The target was the DRBM domain-containing protein from Coniophora puteana.

Target sequence: MAEKKLPLHQAQNTGMPNGQHNKMDLNNFLQSLPNGSLLKASGASWGMAEKGPDHDRIWRATLTIAGRTWHGEARTKRDAEDVAAAEALAALKNQ

Starting antibody Fv, numbered sequentially along each chain: VH: QVQLQESGPGLVAPSQSLSITCTVSGFSLSSSIINWVRQPPGKGLEWLGMISSDGTAGYNSALKSRLSISKDNSKSQVFLKMNSLHTDDTARYYCARILPMGSTYWGQGTTVTVSS VL: DIVLTQSPASLSASVGETVTITCRASGNVIGYLAWYQQKQGKSPQLLVYYASTLKDGVPSRFSGSGSGTQYSLKINSLQPDDFGSYYCQHLYDVQTFGGGTKLEIK

Predicted complex (target, then binder):
Amino acid sequence: MAEKKLPLHQAQNTGMPNGQHNKMDLNNFLQSLPNGSLLKASGASWGMAEKGPDHDRIWRATLTIAGRTWHGEARTKRDAEDVAAAEALAALKNQ
Amino acid sequence: QVQLQESGPGLVAPSQSLSITCTVSGFSLSSSIINWVRQPPGKGLEWLGMISSDGTAGYNSALKSRLSISKDNSKSQVFLKMNSLHTDDTARYYCARILPMGSTYWGQGTTVTVSS
Amino acid sequence: DIVLTQSPASLSASVGETVTITCRASGNVIGYLAWYQQKQGKSPQLLVYYASTLKDGVPSRFSGSGSGTQYSLKINSLQPDDFGSYYCQHLYDVQTFGGGTKLEIK
């Protein structure tokens, strides 16, 4: 079978693939916010769907926080979630 | 249709406690965030606190020692309690579902007067 | 806590004029800022959310703008129905409201 599309993210060249932990980093960011924060109180809501024909399936994760949505696509559910989480972190962190 | 309605005592004496109930319909409290906001006569809006879907409450830091927010998901009710009332606590009290992306609903508010 | 400073506190203007109300945040709210209109005796009504998105049904003569710590609400071609109070609110961290702007029509 021909090679499928590569994930949007590549692992960092540090010996530890930090990109694979974006979902955990997102959760830690939200938990660091005060209890009065709508981002913290909203939390993360996840959806998952298959895409593509039977022989070339990929996963599409949908992440919703406080009414905003982000998406990630990858060959595994975990990697699809990690892509979406990375996008959300970039948009929600104040730096 | 989403609705929120506040019910409170109207008149309360100083040093006593205020209890206000917010009854909601058209959505589930178990998956929602409810805010409390007050407005003294002729003055601006003041956020009091909120309760998240899991029952965790957050409070305005200046009022935290006197406030308690709780809920009963099965009754679709959210409760605000404020202790040690002063005449400065006279205000219209609102409950509201406020989300950053435009899903925002306010109750009509209920007026509470703190007076002898 | 992030403090919102609204200006002006009050404003008088004539029908047909364009007015701008500003909201300055003491910290970056990354666009999580809303504008409300409140008529006397009524609950606040959402006009703008996420800094610049107009709520459905709000006239297009209202517009929100800004980023970071500086935000504005602009009302073009002021109508008699536009008088009342206006509030900004941030929703990024612990929520706070601006002090309000009373808009009076001459």
């Amino acid at each position: 079978m021909a090679e499928k599309k590569l994930p949007l993210h590549q692992a960092q060249n540090t010996g530890m693939p930090n990109g694979q932990h974006n979902k955990m980093d997102l959760n830690n960011f939200l938990q660091s916010l005060p209890n009065g924060s709508l981002l913290k109180a909203s939390g993360a809501s996840w959806g998952m769907a298959e895409k593509g024909p039977d022989h070339d399936r990929i996963w599409r994760a949908t992440l919703t926080i406080a009414g905003r949505t982000w998406h990630g696509e990858a060959r595994t559910k975990r990697d699809a979630e990690d892509v979406a989480a990375a996008e959300a972190l970039a948009a929600l962190k104040n730096q | 249709q989403v609705q929120l309605q506040e019910s409170g005592p109207g008149l309360v004496a100083p040093s006593q406690s205020l209890s206000i109930t917010c009854t909601v319909s058209g959505f589930s409290l178990s998956s929602s965030i409810i805010n409390w906001v007050r407005q003294p006569p002729g003055k601006g809006l003041e956020w009091l606190g909120m309760i998240s879907s899991d029952g965790t409450a957050g409070y305005n830091s200046a009022l935290k020692s006197r406030l308690s927010i709780s809920k009963d998901n099965s009754k679709s009710q959210v409760f605000l309690k404020m202790n040690s009332l002063h005449t400065d606590d006279t205000a219209r009290y609102y409950c509201a579902r406020i989300l950053p992306m435009g899903s925002t609903y306010w109750g009509q508010g209920t007026t509470v007067t703190v007076s002898s | 806590d992030i403090v919102l400073t609204q200006s002006p506190a009050s404003l008088s203007a004539s029908v047909g004029e364009t007015v701008t109300i500003t909201c300055r945040a003491s910290g970056n709210v990354i666009g999580y800022l809303a504008w409300y209109q409140q008529k006397q005796g009524k609950s606040p009504q959402l006009l703008v959310y996420y800094a610049s998105t107009l709520k459905d049904g709000v006239p297009s003569r209202f517009s929100g703008s800004g980023s970071g710590t500086q935000y504005s609400l602009k009302i073009n071609s002021l109508q008699p129905d536009d008088f009342g109070s206006y509030y900004c609110q941030h929703l990024y961290d612990v929520q706070t409201f601006g002090g309000g702007t009373k808009l009076e029509i001459k």

All structures and binding effects described here were computed predictions, not experimental measurements.

## Mutant 1

Heavy L99E + light Y50M improved the modelled interface, and this mutant became the template. In CDR-L2, light Tyr50 had packed against and hydrogen-bonded to Arg68, on a target strand; methionine kept only the packing. Heavy position 99, in CDR-H3, made no stable target contact as either leucine or glutamate, so the contacts left the gain unexplained.

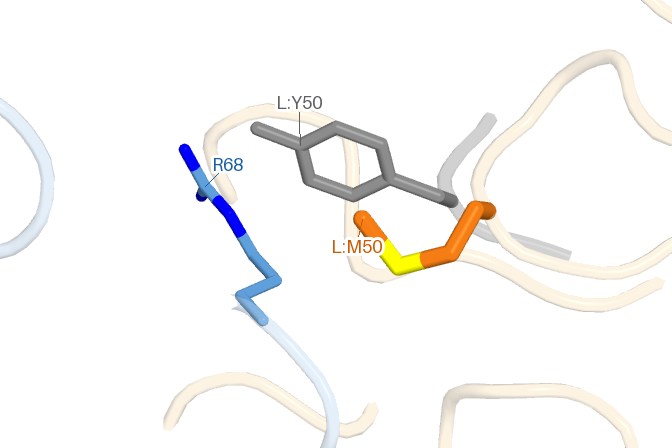
Light Y50M beside target Arg68, with the old side chain gray, the new one orange and the target blue. Each close-up shows one of several predicted models, with close polar atoms joined by dashes; the text goes by what most predictions agree on, which may be fewer bonds.

## Mutant 2

With light L91P, the modelled interface deteriorated sharply. Proline in CDR-L3 still packed against the target's helical Leu38 and added a backbone hydrogen bond to it. However, heavy Ile33 lost target Leu38, and light Asp93 lost target Pro34. The rigid ring may have reshaped the loop at its neighbours' expense.

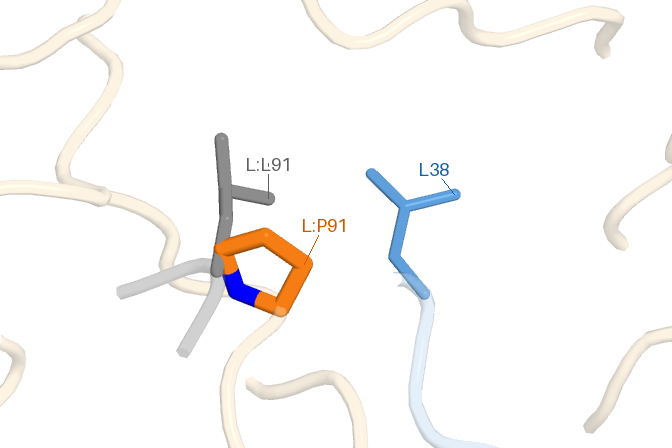
Light L91P beside target Leu38.

## Mutant 3

Heavy G58L + light D93M caused a large deterioration of the modelled interface. Heavy Gly58, in CDR-H2, had grazed target Asn35 and Gly36, while light Asp93 had rested against Pro34 in the same target loop. The mutant could not be placed reliably, leaving its contacts unknown and neither substitution singled out.

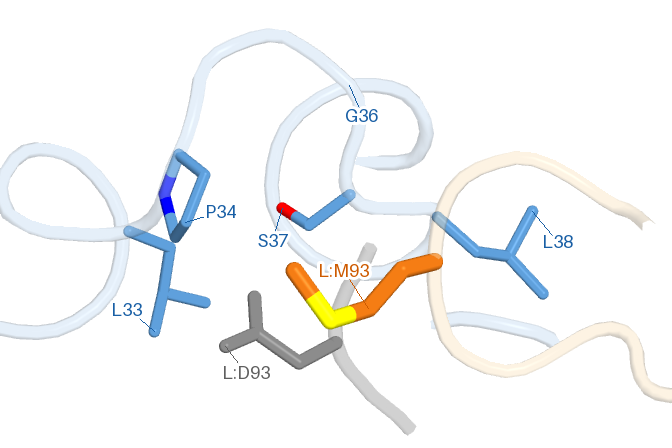
Light D93M with target Leu33, Pro34, Gly36, Ser37 and Leu38.

## Mutant 4

Light I30F + Y32F left the modelled interface essentially unchanged, and the template stayed. In CDR-L1, light Ile30 had touched only target Leu92, whereas phenylalanine also reached Ala91, Lys93 and Asn94. Light Phe32 kept the tyrosine's packing against target Leu39, Arg68 and Leu92. Broader contact brought no net benefit here.

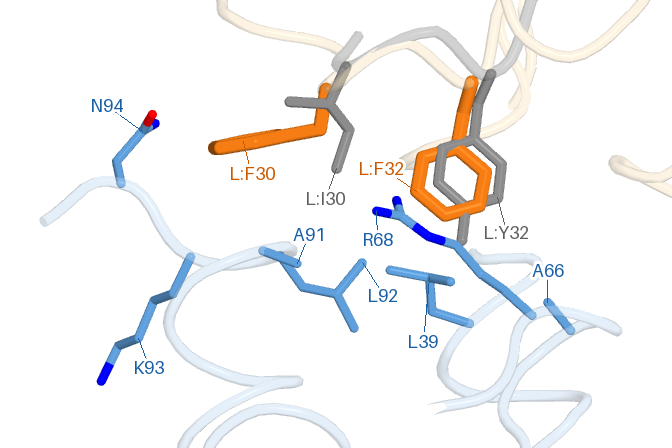
Light I30F + Y32F with target Leu39, Ala66, Arg68 and Ala91 through Asn94.

## Mutant 5

The modelled interface deteriorated with heavy M50S + light Q95V. Heavy Met50 had covered target Gly36, which the short serine hardly reached. Light Gln95 had brushed target Gly36 and Leu38, but valine made no stable contact. Heavy Pro100 also lost target Leu38. Shortening both side chains probably left this patch poorly filled.

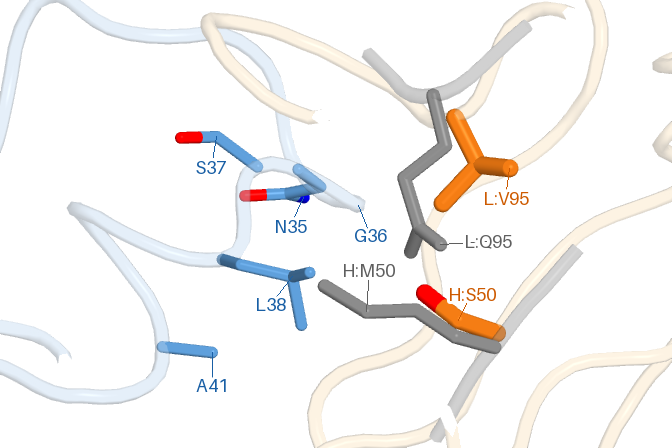
Heavy M50S + light Q95V with target Asn35 through Leu38 and Ala41.

## Mutant 6

Light I30F + M50H improved the modelled interface, giving a new template. Light Phe30 extended isoleucine's contact with target Leu92 to Lys93 and Asn94, and its backbone hydrogen-bonded to Arg68. Light His50 kept methionine's packing on target Arg68, added Gly67 and hydrogen-bonded to the Ala66 backbone, as suits a compact polar ring beside an exposed loop.

Light Tyr32, Leu91 and Gln95 gained hydrogen bonds to the target backbone at Ile65, Leu38 and Gly36, respectively, although heavy Ile33 lost target Leu38. The pair seemed to reseat the binder, with neither substitution separately creditable.

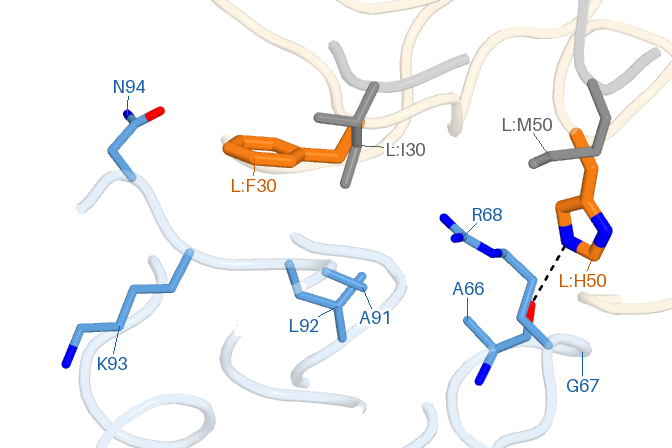
Light I30F + M50H with target Ala66 through Arg68 and Ala91 through Asn94.

## Mutant 7

Under light F30Q + V94L, the modelled interface deteriorated markedly. Light Gln30 gave up all of phenylalanine's contacts and only skimmed the target's terminal Gln95. At light position 94, valine had packed on target Pro34, whereas leucine met Gly36. Heavy Ala57 also lost its backbone hydrogen bond to target Asn35. Losing the ring's broad surface plausibly contributed.

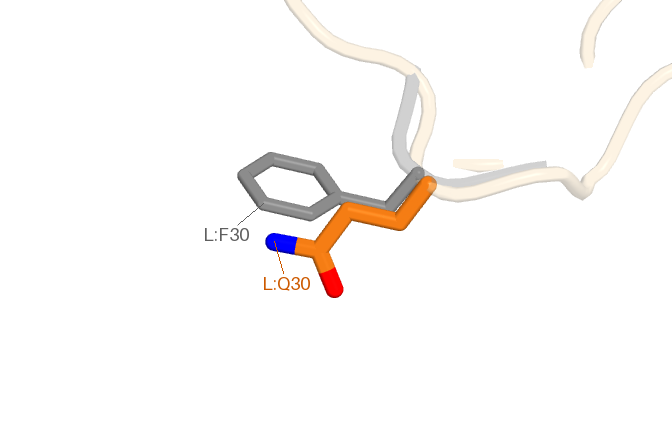
Light F30Q, with the old binder laid onto the new pose and no target residue near enough to draw.

## Mutant 8

Heavy E99S alone made the modelled interface deteriorate steeply, although neither residue held a stable target contact. Heavy Ile33 regained target Leu38, while heavy Ala57 lost its bond to target Asn35. Glutamate may have acted indirectly, through loop shape or charge, but the contacts did not establish how.

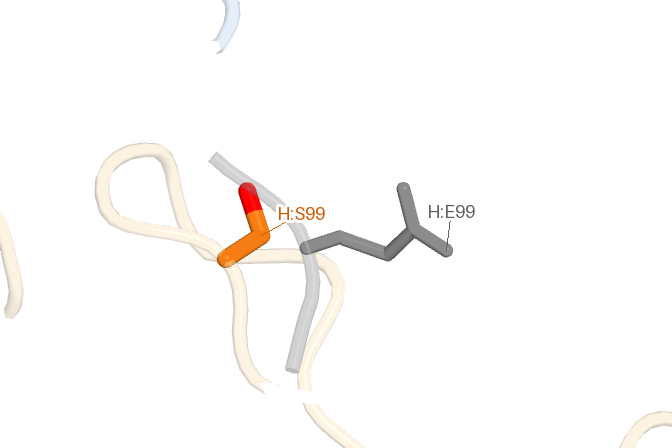
Heavy E99S, with the old binder laid onto the new pose and no target residue near enough to draw.

## Mutant 9

Light Y32F improved the modelled interface and was carried forward. Removing the hydroxyl cost a hydrogen bond to the backbone of target Ile65, but the ring still packed against Leu39, Ala66, Arg68 and Leu92. This largely nonpolar site may have repaid the burial of a hydroxyl poorly. The same substitution had been part of neutral mutant 4, so its benefit probably depended on context.

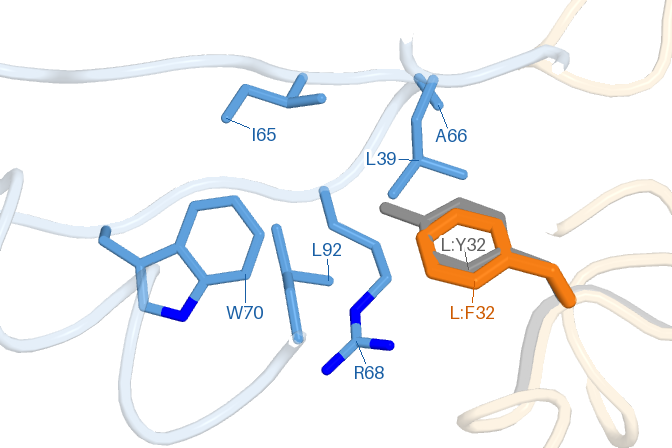
Light Y32F with target Leu39, Ile65, Ala66, Arg68, Trp70 and Leu92.

## Mutant 10

A large deterioration of the modelled interface followed light H50Y + V94L. Light Tyr50 packed on and hydrogen-bonded to target Arg68 but lost histidine's hold on Ala66 and Gly67. Light Leu94 kept target Pro34 and added Gly36. The backbone bonds from heavy Ala57 to target Asn35 and from light Leu91 to target Leu38 both vanished, suggesting that the bulkier pair displaced the binder.

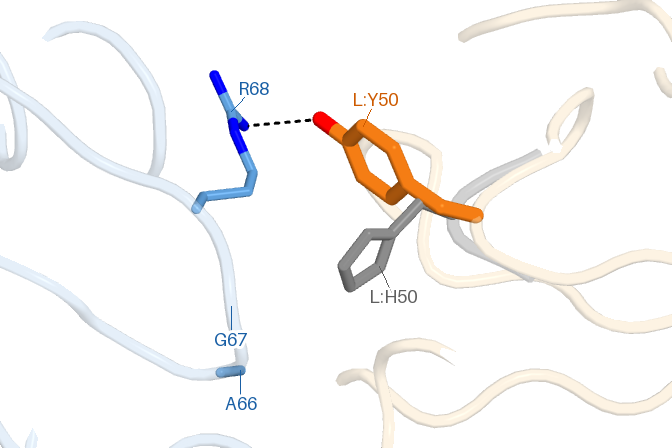
Light H50Y with target Ala66, Gly67 and Arg68.

## Mutant 11

With heavy I98L + M101G, the modelled interface improved, and the mutant became the template. In CDR-H3, heavy Ile98 had lacked stable target contact, whereas leucine packed on target Leu38. Heavy Met101 had lain against target Gly67; glycine only grazed Leu38 and Ala66. The new hydrophobic contact, a more flexible loop, or both could have helped.

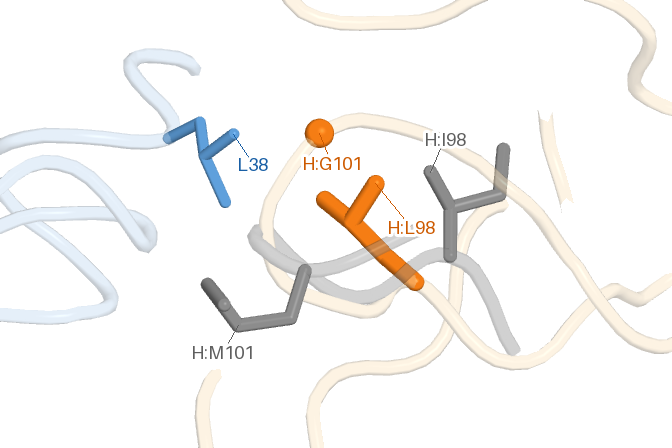
Heavy I98L + M101G near target Leu38, with the old binder laid onto the new pose.

## Mutant 12

Light F30Y made no appreciable difference to the modelled interface and was not kept. Tyrosine preserved the backbone bond to target Arg68 and the packing on Leu92 and Lys93, losing only Asn94. Either aromatic ring apparently served.

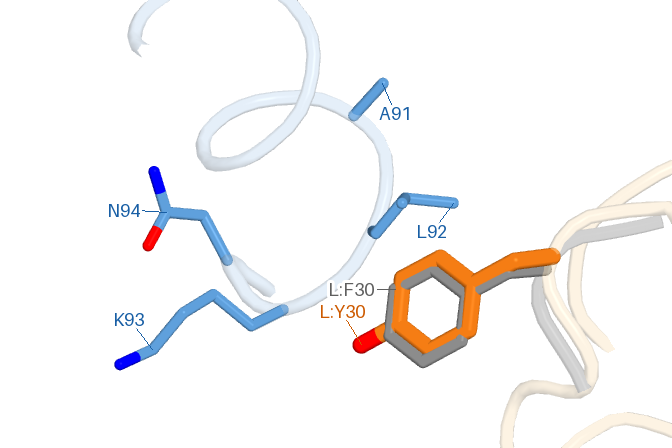
Light F30Y with target Ala91 through Asn94.

## Mutant 13

The modelled interface held about level with light F32I + V94L, so the template remained. Light Ile32 kept target Leu39 but lost phenylalanine's contacts with Ala66, Arg68 and Leu92. Light Leu94 packed on target Pro34, as valine had. Leucine was therefore tolerable here, which cautioned against blaming it alone for mutants 7 and 10.

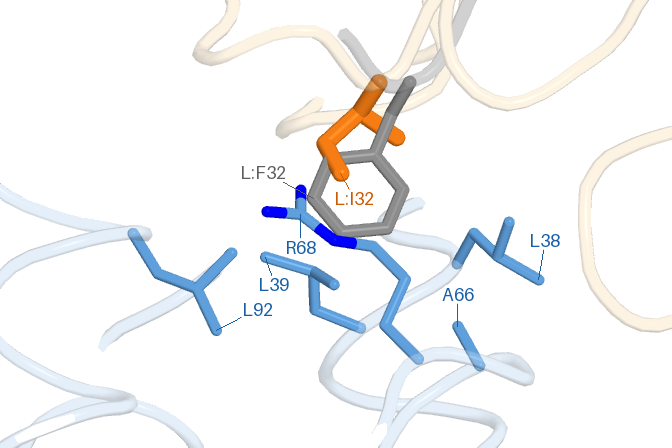
Light F32I with target Leu38, Leu39, Ala66, Arg68 and Leu92.

## Mutant 14

Light L91G + V94R made the modelled interface deteriorate severely. Light Leu91 had packed on and backbone-bonded to target Leu38, and light Val94 had met target Pro34. No trustworthy arrangement emerged for the mutant. Removing one hydrophobic side chain and replacing another with a long, charged one may have undermined the grip of CDR-L3.

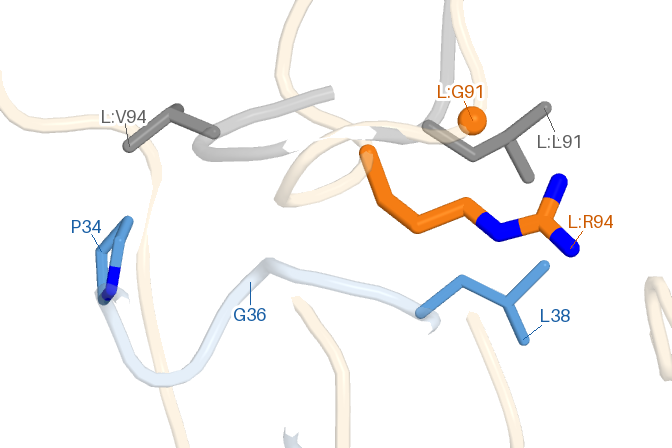
Light L91G + V94R, laid onto the template's pose, with target Pro34, Gly36 and Leu38.

## Mutant 15

With heavy G58Q + light L91F, the modelled interface deteriorated greatly. Heavy Gln58 packed on target Asn35 and Gly36, which glycine had only brushed, but heavy Thr56 and Ala57 both lost Asn35. Light Phe91 kept leucine's packing on target Leu38 without the backbone bond, while light Tyr92 gained target Leu33. Added bulk at either position may have pushed these backbone partners apart.

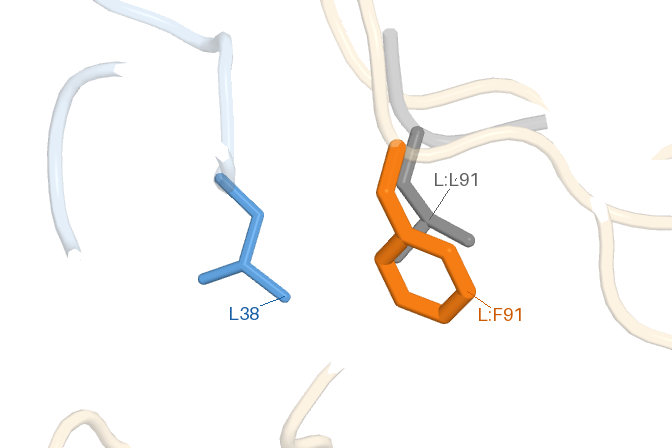
Light L91F beside target Leu38.

## The final design

Mutant 11 was the best overall, with a confidently predicted interface much improved over the start. It carried heavy I98L + L99E + M101G and light I30F + Y32F + Y50H.

Final sequence: VH: QVQLQESGPGLVAPSQSLSITCTVSGFSLSSSIINWVRQPPGKGLEWLGMISSDGTAGYNSALKSRLSISKDNSKSQVFLKMNSLHTDDTARYYCARLEPGGSTYWGQGTTVTVSS VL: DIVLTQSPASLSASVGETVTITCRASGNVFGFLAWYQQKQGKSPQLLVYHASTLKDGVPSRFSGSGSGTQYSLKINSLQPDDFGSYYCQHLYDVQTFGGGTKLEIK

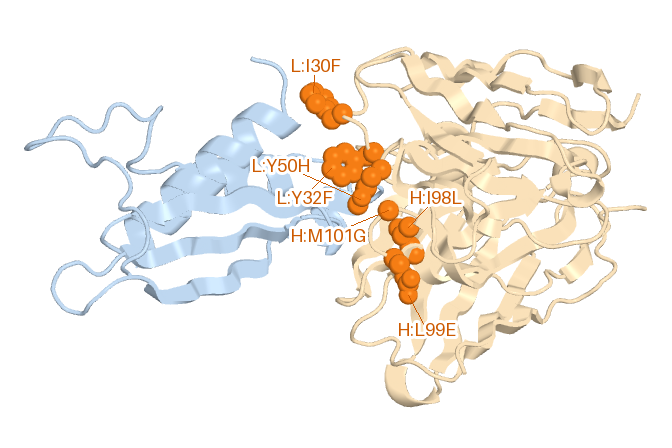
The final complex, target pale blue and binder pale orange, with side chains that differ from the start as orange spheres.

## What the predictions favor

The predictions favor hydrophobic packing on target Leu38, Leu39 and Leu92, supplied by leucines at heavy 98 and light 91, light Tyr92, an aromatic ring at light 30 and a nonpolar residue, preferably phenylalanine, at light 32. Beside target Ala66 through Arg68, they favor compact, hydrogen-bonding histidine at light 50.

Along target Pro34 through Leu38, they favor a close fit, with heavy Met50 and light Val94 packing, and heavy Ala57 and light Leu91, Tyr92 and Gln95 making hydrogen bonds. Heavy Glu99 is worth keeping despite its lack of stable contact.

They disfavor proline at light 91 and serine at heavy 99. Bulk at heavy 58, glycine or phenylalanine at light 91, glutamine at light 30, arginine at light 94, and shorter side chains at heavy 50 and light 95 also look risky, though each was tried only alongside another substitution.